A phenylalanine lay at the heart of this site on a YhcH/YjgK/YiaL family protein from Eubacteriales, offering its ring to both a loop and a strand of a 74-residue minibinder. All structures and outcomes here came from a structural model, so they are plausible predictions that no experiment has checked.

Target: MIFDNVSNCKKYEALHSDFEKAFSFLKRADLDSIAPGRYDIDGNDVYALVQEYETKSLADSIYEAHRKYIDIQYLIEGVENMGYSQIEKLNVLSPYNEENDFLTLSGEPRLILYNPREFFILFPEDAHMPGISHGEKGKIRKVVIKVRVK

Starting binder: QLYDAEEAKERAKELLEERTAGTGSEISVSPYEPYMIPPQLLVRVNGKPYVLPMNGDLSEEEIEEFVDEVLAAQ

Here is the predicted structure of the unmutated complex.
């Protein structure tokens, strides 16, 4: 798992040939006003999901993980806790769904508060719980970039 | 009858509360709706989580079987 400010993203570009494309999306001049939806960066190999939602309580959250895609999660606006664990430390709640690239897991929460201009890189071995409120529920805007595992 | 995510949440909660009445158990039921992924039914009984994947709307029987499994695990 990687957690950093977007100003430092260049040093991670060597980890995957398509990370440069992903970080270039985060440098768009219109990012602060971008509409929610899917944006193709390189077909299904690299795409962005621009999201807007209200944060939720820890009690309404469970870990999830992906096998076919790496997540780059970037906060545009608001504040959110991200739960993190290595997948090997958790118990599977629902088995891997190949169609949706998704499984769910349970275990001890470890919350990382992140702010606008910060991002995570979450690999297949990284389980995460996104969207957890910090104090009161609040509205957030974020980008989730999906990068196909090679 | 088929139950969408909100209807299934309410039905599962109703069944769990009825079947745990007088035990002091803490029940929470919520839809877990990850972006671009089909909903899951998330249940916590005394903090312990259980998940039922939703491949479309659920039948009464599917909800009852899930509730029975959750309670048997107590």
């Amino acid at each position: 798992m990687i957690f950093d400010n977007v100003s430092n993203c260049k040093k991670y570009e060597a980890l995957h040939s398509d990370f440069e494309k992903a970080f270039s999306f985060l440098k768009r001049a219109d990012l602060d006003s971008i509409a929610p939806g899917r944006y193709d960066i390189d077909g299904n190999d690299v795409y962005a999901l621009v999201q807007e939602y209200e944060t939720k309580s820890l009690a309404d959250s469970i870990y999830e993980a992906h096998r076919k895609y790496i997540d780059i999660q970037y906060l545009i606006e608001g504040v959110e806790n991200m739960g993190y664990s290595q997948i090997e430390k958790l118990n599977v709640l629902s088995p891997y769904n190949e169609e949706n690239d998704f499984l769910t897991l349970s275990g001890e929460p470890r919350l990382i508060l992140y702010n606008p201009r910060e991002f995570f890189i979450l690999f297949p071995e990284d389980a995460h719980m996104p969207g957890i409120s910090h104090g009161e529920k609040g509205k957030i805007r974020k980008v989730v970039i999906k990068v196909r595992v090679k | 009858q088929l139950y969408d995510a909100e209807e299934a949440k309410e039905r599962a909660k109703e069944l769990l509360e009825e079947r745990t009445a007088g035990t002091g158990s803490e029940i929470s039921v919520s839809p877990y709706e990850p972006y671009m992924i089909p909903p899951q039914l998330l249940v916590r009984v005394n903090g312990k989580p259980y998940v039922l994947p939703m491949n479309g709307d659920l039948s009464e029987e599917e909800i009852e079987e899930f509730v029975d499994e959750v309670l048997a695990a107590q």

That residue, the target's Phe102, met Pro34, Ile37 and Gln40 of the binder. The binder's first two strands also touched a target loop running from Lys56 to Ile62, while its third rested on the target's Leu93. Each variant was made from the running best and compared with it.

## Variant 1: positions 44 and 49

The first variant changed arginine 44 to glutamate and proline 49 to valine. In the binder's second strand, Arg44 had hydrogen-bonded to the target backbone at Ala59 and Ser61. In the third, Pro49 had touched target Leu93.

The pair scored far below the starting design, and the model could not place it reliably. Glutamate cannot donate hydrogen bonds as arginine does, which may have contributed.

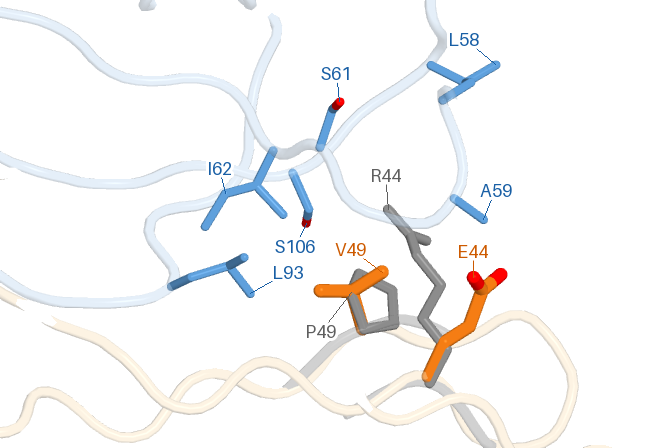
Arginine 44 to glutamate and proline 49 to valine on the earlier pose, with old side chains gray, new ones orange, and target residues including Ala59, Ser61 and Leu93 blue. Throughout, dashed lines are the polar contacts of just the one model drawn; the description keeps to bonds found in a majority of the models.

## Variant 2: positions 32 and 34

Next came tyrosine 32 to arginine and proline 34 to alanine. From the first strand, Tyr32 had lain against the target's Lys56 and Ile62, hydrogen-bonding to Glu64 and the Ile62 backbone. Pro34, in the following loop, had touched target Phe102.

Predicted binding was much weaker, with no dependable pose. Arginine may have been an awkward neighbor for the positively charged Lys56.

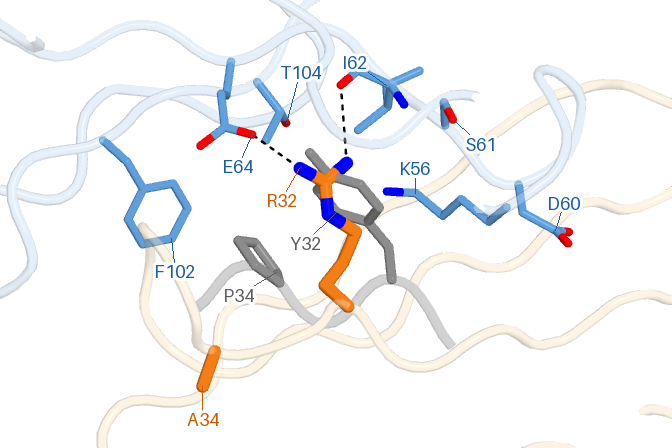
Tyrosine 32 to arginine and proline 34 to alanine, with target Lys56, Ile62, Glu64 and Phe102.

## Variant 3: positions 30, 32 and 44

This variant combined serine 30 to threonine, tyrosine 32 to glutamine and arginine 44 to threonine. All three originals had hydrogen-bonded to the target loop, Ser30 through the target's Asp60.

It came out far behind, its placement uncertain. Disturbing several bonds along one loop probably cost too much.

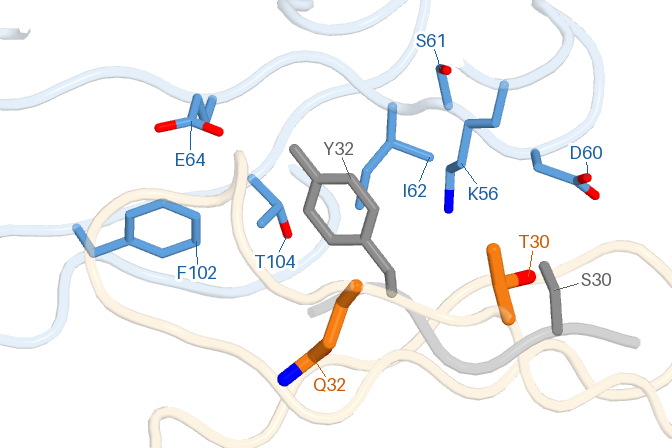
Serine 30 to threonine and tyrosine 32 to glutamine, with target Asp60, Ile62 and Glu64.

## Variant 4: positions 25 and 56

Two binder loop residues without steady target contacts were mutated: serine 25 to leucine and glycine 56 to glutamate.

The variant was predicted to bind more tightly and became the running best, carrying both mutations forward. Neither new residue held a steady contact either, so the contacts did not explain the gain.

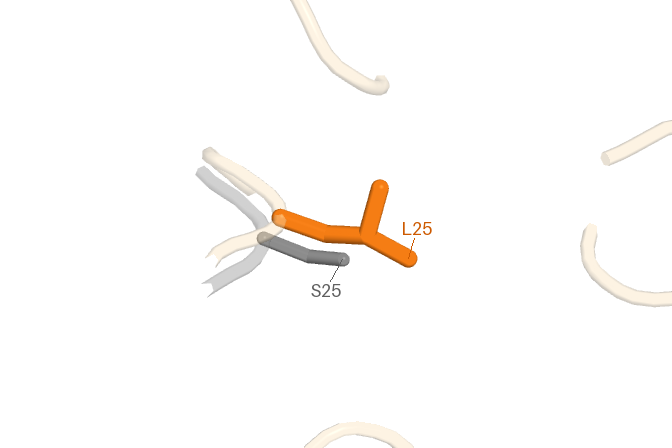
Serine 25 to leucine, with no target residue near enough to draw.

## Variant 5: positions 37, 42 and 44

The mutations were isoleucine 37 to leucine, leucine 42 to aspartate and arginine 44 to glycine. Ile37 had touched target Asn100 and Phe102, and Leu42 target Asp60 and Ile62, beside Arg44's bonds to the backbone.

The combination was expected to hurt badly, and no convincing pose emerged. Aspartate may have repelled Asp60, while glycine left no side chain to reach the loop.

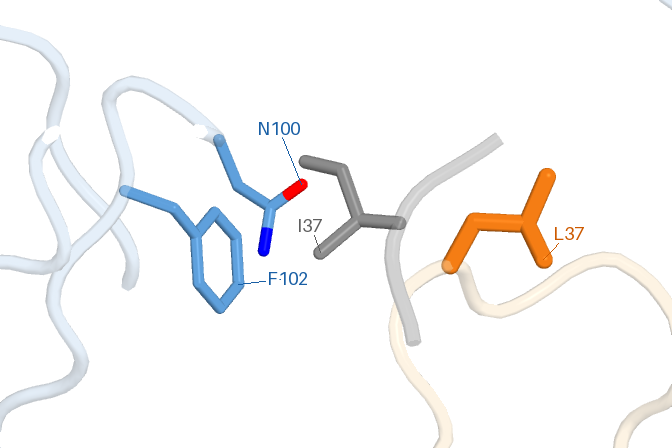
Isoleucine 37 to leucine on the earlier pose, with target Asn100 and Phe102.

## Variant 6: positions 20, 35 and 38

Threonine 20 to leucine accompanied tyrosine 35 to glutamate and proline 38 to phenylalanine. Thr20, in the first helix, had no lasting target contact. In the binder loop, Tyr35 had rested on target Leu49 and Gln51, and Pro38 on target Asn100.

This scored far below the running best and could not be positioned with confidence. Trading a ring for a charge beside the nonpolar Leu49 was one plausible cause.

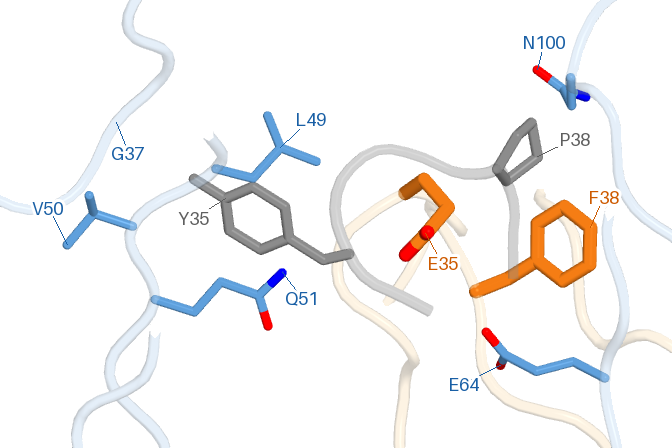
Tyrosine 35 to glutamate and proline 38 to phenylalanine on the earlier pose, with target Leu49, Gln51 and Asn100.

## Variant 7: positions 32, 49 and 51

Here the changes were tyrosine 32 to phenylalanine, proline 49 to valine and valine 51 to glutamine. In the running best, Tyr32 bonded to target Glu64, while Pro49 and Val51 shared target Leu93 and reached Ser106 and Ser94, respectively.

Modelled binding weakened sharply, leaving no reliable pose. Phenylalanine lacks the hydroxyl for Glu64, but poorer packing around Leu93 could also have been responsible.

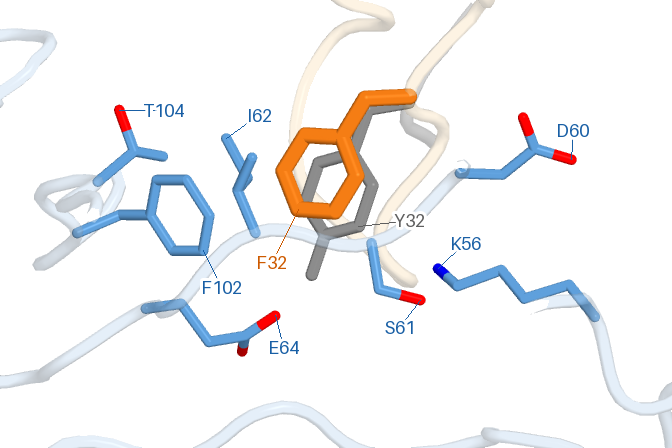
Tyrosine 32 to phenylalanine, with target Lys56, Ile62 and Glu64.

## Variant 8: positions 31, 34 and 39

Three prolines were replaced: proline 31 to isoleucine, proline 34 to arginine and proline 39 to valine. Only Pro34 had a steady partner, target Phe102.

The variant came out behind in the prediction. Arg34 formed a salt bridge with target Glu64 and touched Pro130, Ile31 grazed target Lys56, and Val39 found no steady partner. Elsewhere the loop gained contacts with the target's Leu49 and Phe102 but lost others with Gln51 and Asn100. Proline stiffens a backbone, so a looser loop may have outweighed the salt bridge.

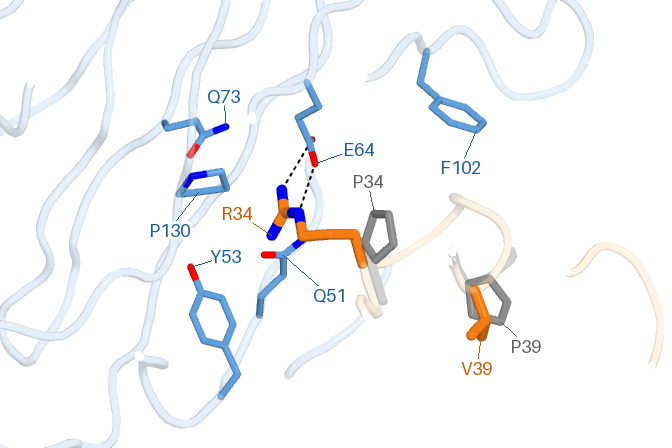
Proline 34 to arginine and proline 39 to valine, with target Glu64, Phe102 and Pro130.

## Variant 9: positions 32, 35 and 37

This variant took tyrosine 32 to glutamate, tyrosine 35 to proline and isoleucine 37 to valine. Their target partners had included Ile62, Leu49 and Phe102, respectively.

It was predicted to bind far more weakly. Glu32 had no stable contact, Pro35 met target Tyr53 instead, Val37 only brushed the surface, and Pro34 left Phe102. The smaller side chains apparently could not fill the same space.

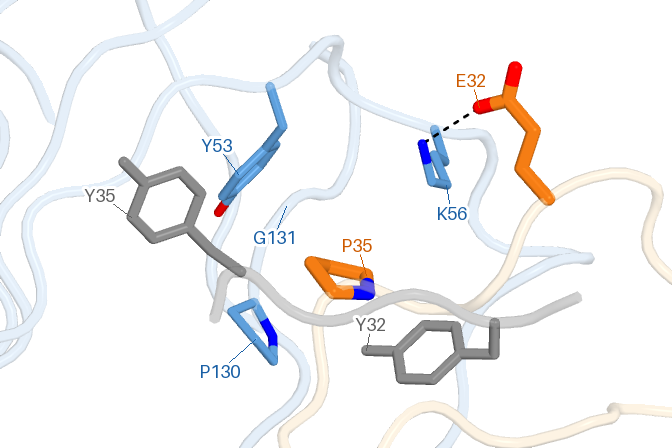
Tyrosine 32 to glutamate and tyrosine 35 to proline, with the old binder laid onto the new pose near target Tyr53 and Lys56.

## Variant 10: positions 37 and 44

Isoleucine 37 to leucine was paired with arginine 44 to tyrosine. Ile37 had sat on target Asn100 and Phe102, and Arg44 had bonded to the target backbone at Ala59 and Ser61.

The pair fell far behind. Leu37 kept the same partners, although nearby Pro34 lost Phe102. Tyr44 still touched Ala59 and bonded to Ser61, but the Ala59 hydrogen bond was gone. Either loss may have mattered, though both looked modest for such a drop.

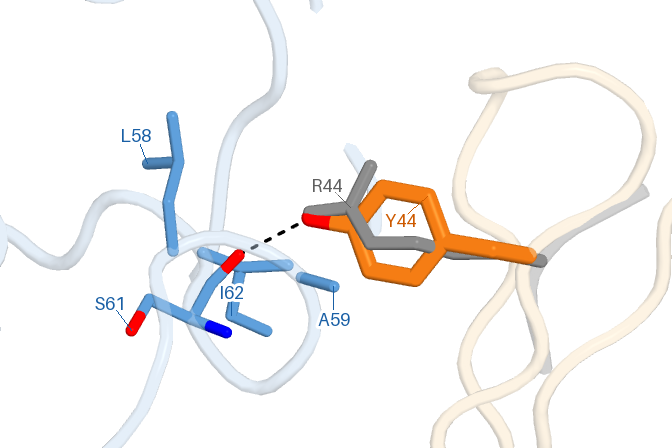
Arginine 44 to tyrosine, with target Ala59 and Ser61.

## Variant 11: positions 4, 31 and 40

The mutations were aspartate 4 to threonine, proline 31 to valine and glutamine 40 to tyrosine. Only Gln40, in the second strand, had consistently touched the target, at Phe102.

This variant scored above the running best and replaced it, with all three mutations kept. Tyr40 covered both Phe102 and target Thr104, while Pro38 eased away from target Asn100. Thr4 and Val31 made no steady contacts, so the broad ring was the likeliest contributor, though it was never tested alone.

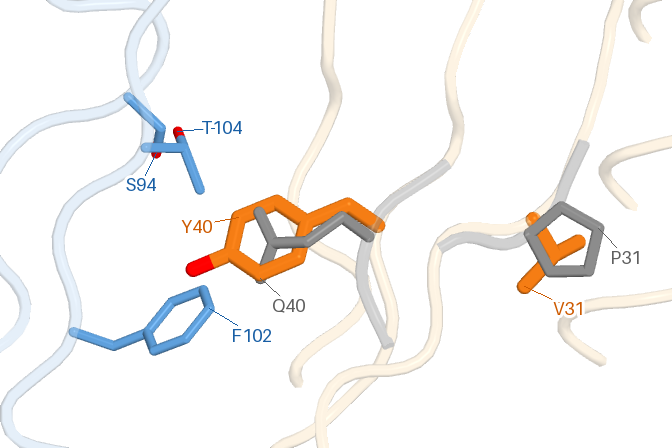
Glutamine 40 to tyrosine and proline 31 to valine, with target Ser94, Phe102 and Thr104.

## Variant 12: positions 35 and 40

Tyrosine 35 to glutamine came with tyrosine 40 to threonine. The first ring had lain on target Leu49 and Gln51, the second on Phe102 and Thr104.

The changes were expected to hurt greatly. Gln35 hydrogen-bonded to Gln51 but missed Leu49, and Thr40 lost steady contact. New packing by the binder's Ser30 and Tyr32 seemingly could not make up for the two rings.

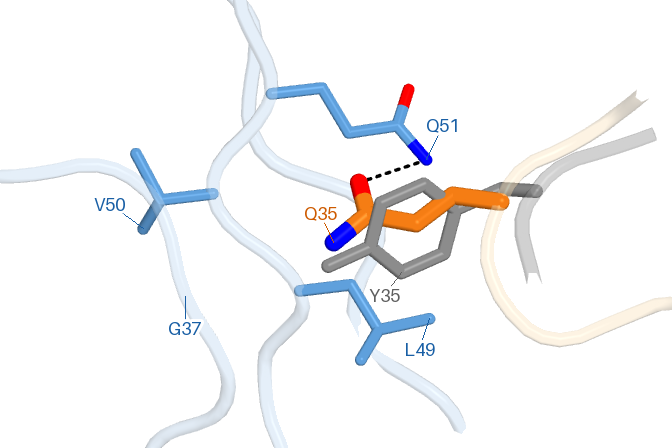
Tyrosine 35 to glutamine, with target Leu49 and Gln51.

## Variant 13: positions 32, 38 and 44

This set comprised tyrosine 32 to arginine, proline 38 to leucine and arginine 44 to methionine. Tyr32 and Arg44 had both held the target loop, whereas Pro38 only skimmed target Asn100.

It scored far lower, without a trustworthy pose. Methionine is long like arginine but cannot donate its hydrogen bonds, and losing the tyrosine probably compounded that.

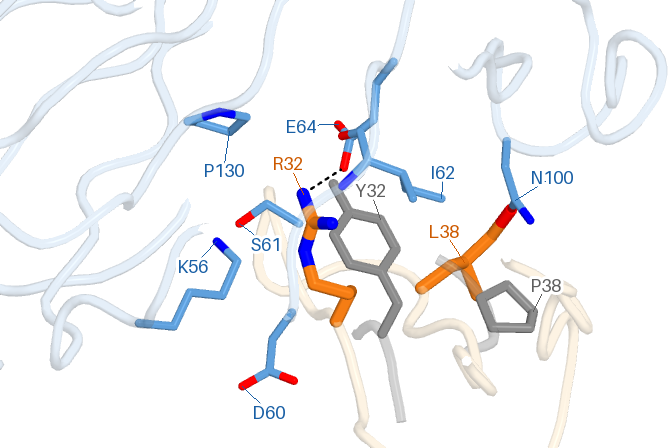
Tyrosine 32 to arginine and proline 38 to leucine, with target Lys56, Glu64 and Asn100.

## Variant 14: positions 35, 38 and 40

Tyrosine 35 to glutamate and proline 38 to phenylalanine returned, now with tyrosine 40 to leucine. The tyrosines had covered the target's Leu49 and Phe102 patches, with Pro38 just reaching Asn100.

Predicted binding was far weaker. Glu35 left Leu49, forming a salt bridge with target Lys146 and hydrogen bonds with His66 and Gln51, but it also approached the target's acidic Glu64 and Asp71. Phe38 and Leu40 both touched Phe102, while Ile37 lost it and Leu40 missed Thr104. Repulsion and disrupted packing may have outweighed the new bonds.

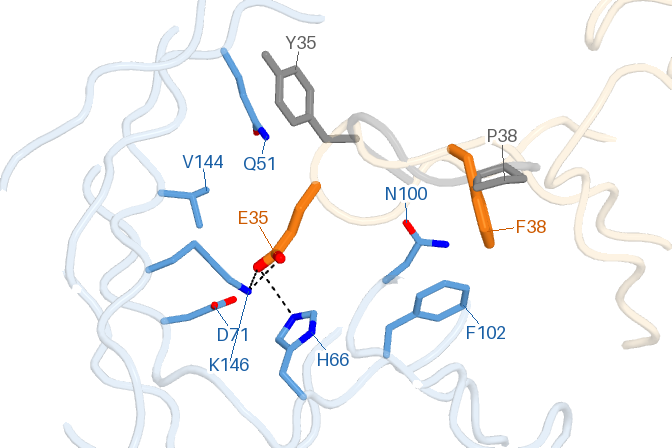
Tyrosine 35 to glutamate and proline 38 to phenylalanine, with target His66, Asp71, Phe102 and Lys146.

## Variant 15: positions 32 and 40

This variant changed tyrosine 32 to leucine and tyrosine 40 to glycine. Tyr32 had engaged target Lys56, Ile62 and Glu64, and Tyr40 target Phe102 and Thr104.

It trailed by a wide margin, and the pose shifted. Leu32 kept only Ile62, Gly40 held nothing steadily, and the binder's Pro34 and Tyr35 lost their partners. Together, the two rings may have helped seat the loop between them.

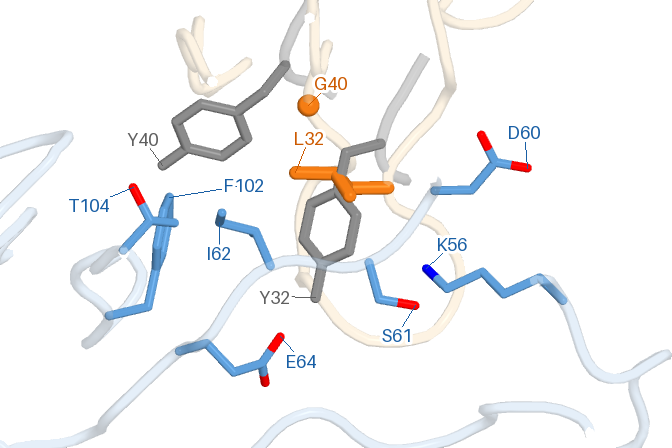
Tyrosine 32 to leucine and tyrosine 40 to glycine, with target Ile62, Phe102 and Thr104.

## Variant 16: positions 32, 42 and 49

Tyrosine 32 to phenylalanine was joined by leucine 42 to phenylalanine and proline 49 to alanine. Tyr32 had bonded to target Glu64, Leu42 had touched target Asp60 and Ile62, and Pro49 target Leu93 and Ser106.

The variant was predicted to bind more weakly. Phe32 lay against Ile62 and Phe102 but lost Lys56 and Glu64. Phe42 kept leucine's partners, Ala49 kept only Leu93, and Arg44 stopped resting against target Ala59. The drop was smaller than in variant 7, which also had Phe32, suggesting that the accompanying mutations mattered.

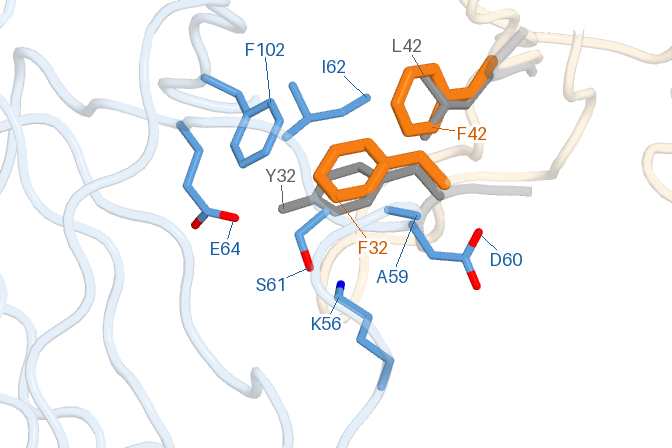
Tyrosine 32 to phenylalanine and leucine 42 to phenylalanine, with target Asp60, Ile62, Glu64 and Phe102.

## What this target wants

The best design overall was variant 11, which came out far ahead of the start with a confidently predicted interface. It carried aspartate 4 to threonine, serine 25 to leucine, proline 31 to valine, glutamine 40 to tyrosine and glycine 56 to glutamate.

Final binder: QLYTAEEAKERAKELLEERTAGTGLEISVSVYEPYMIPPYLLVRVNGKPYVLPMNEDLSEEEIEEFVDEVLAAQ

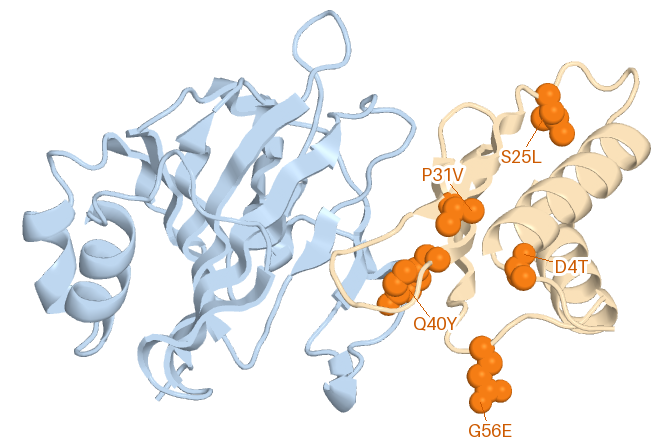
The final complex, with the target pale blue, the binder pale orange and side chains that differ from the start as orange spheres.

Every variant bundled mutations, so the preferences at single positions remain inferences. The predictions favored three binder tyrosines: Tyr32 against target Lys56 and Ile62 with a hydrogen bond to Glu64, Tyr35 over target Leu49 and Gln51, and Tyr40 across target Phe102 and Thr104. They also favored hydrogen-bond donors facing the target loop, with Ser30 serving its Asp60 and Arg44 its backbone. Nonpolar binder residues completed the interface: Pro34 and Ile37 around target Phe102, Leu42 on target Ile62, and Pro49 and Val51 on target Leu93.

Variants that replaced any of those tyrosines or Arg44, or put acidic side chains at the interface, all scored lower, even when they gained a salt bridge. The predictions favored keeping the existing rings and hydrogen bonds while broadening the packing around the target's Phe102.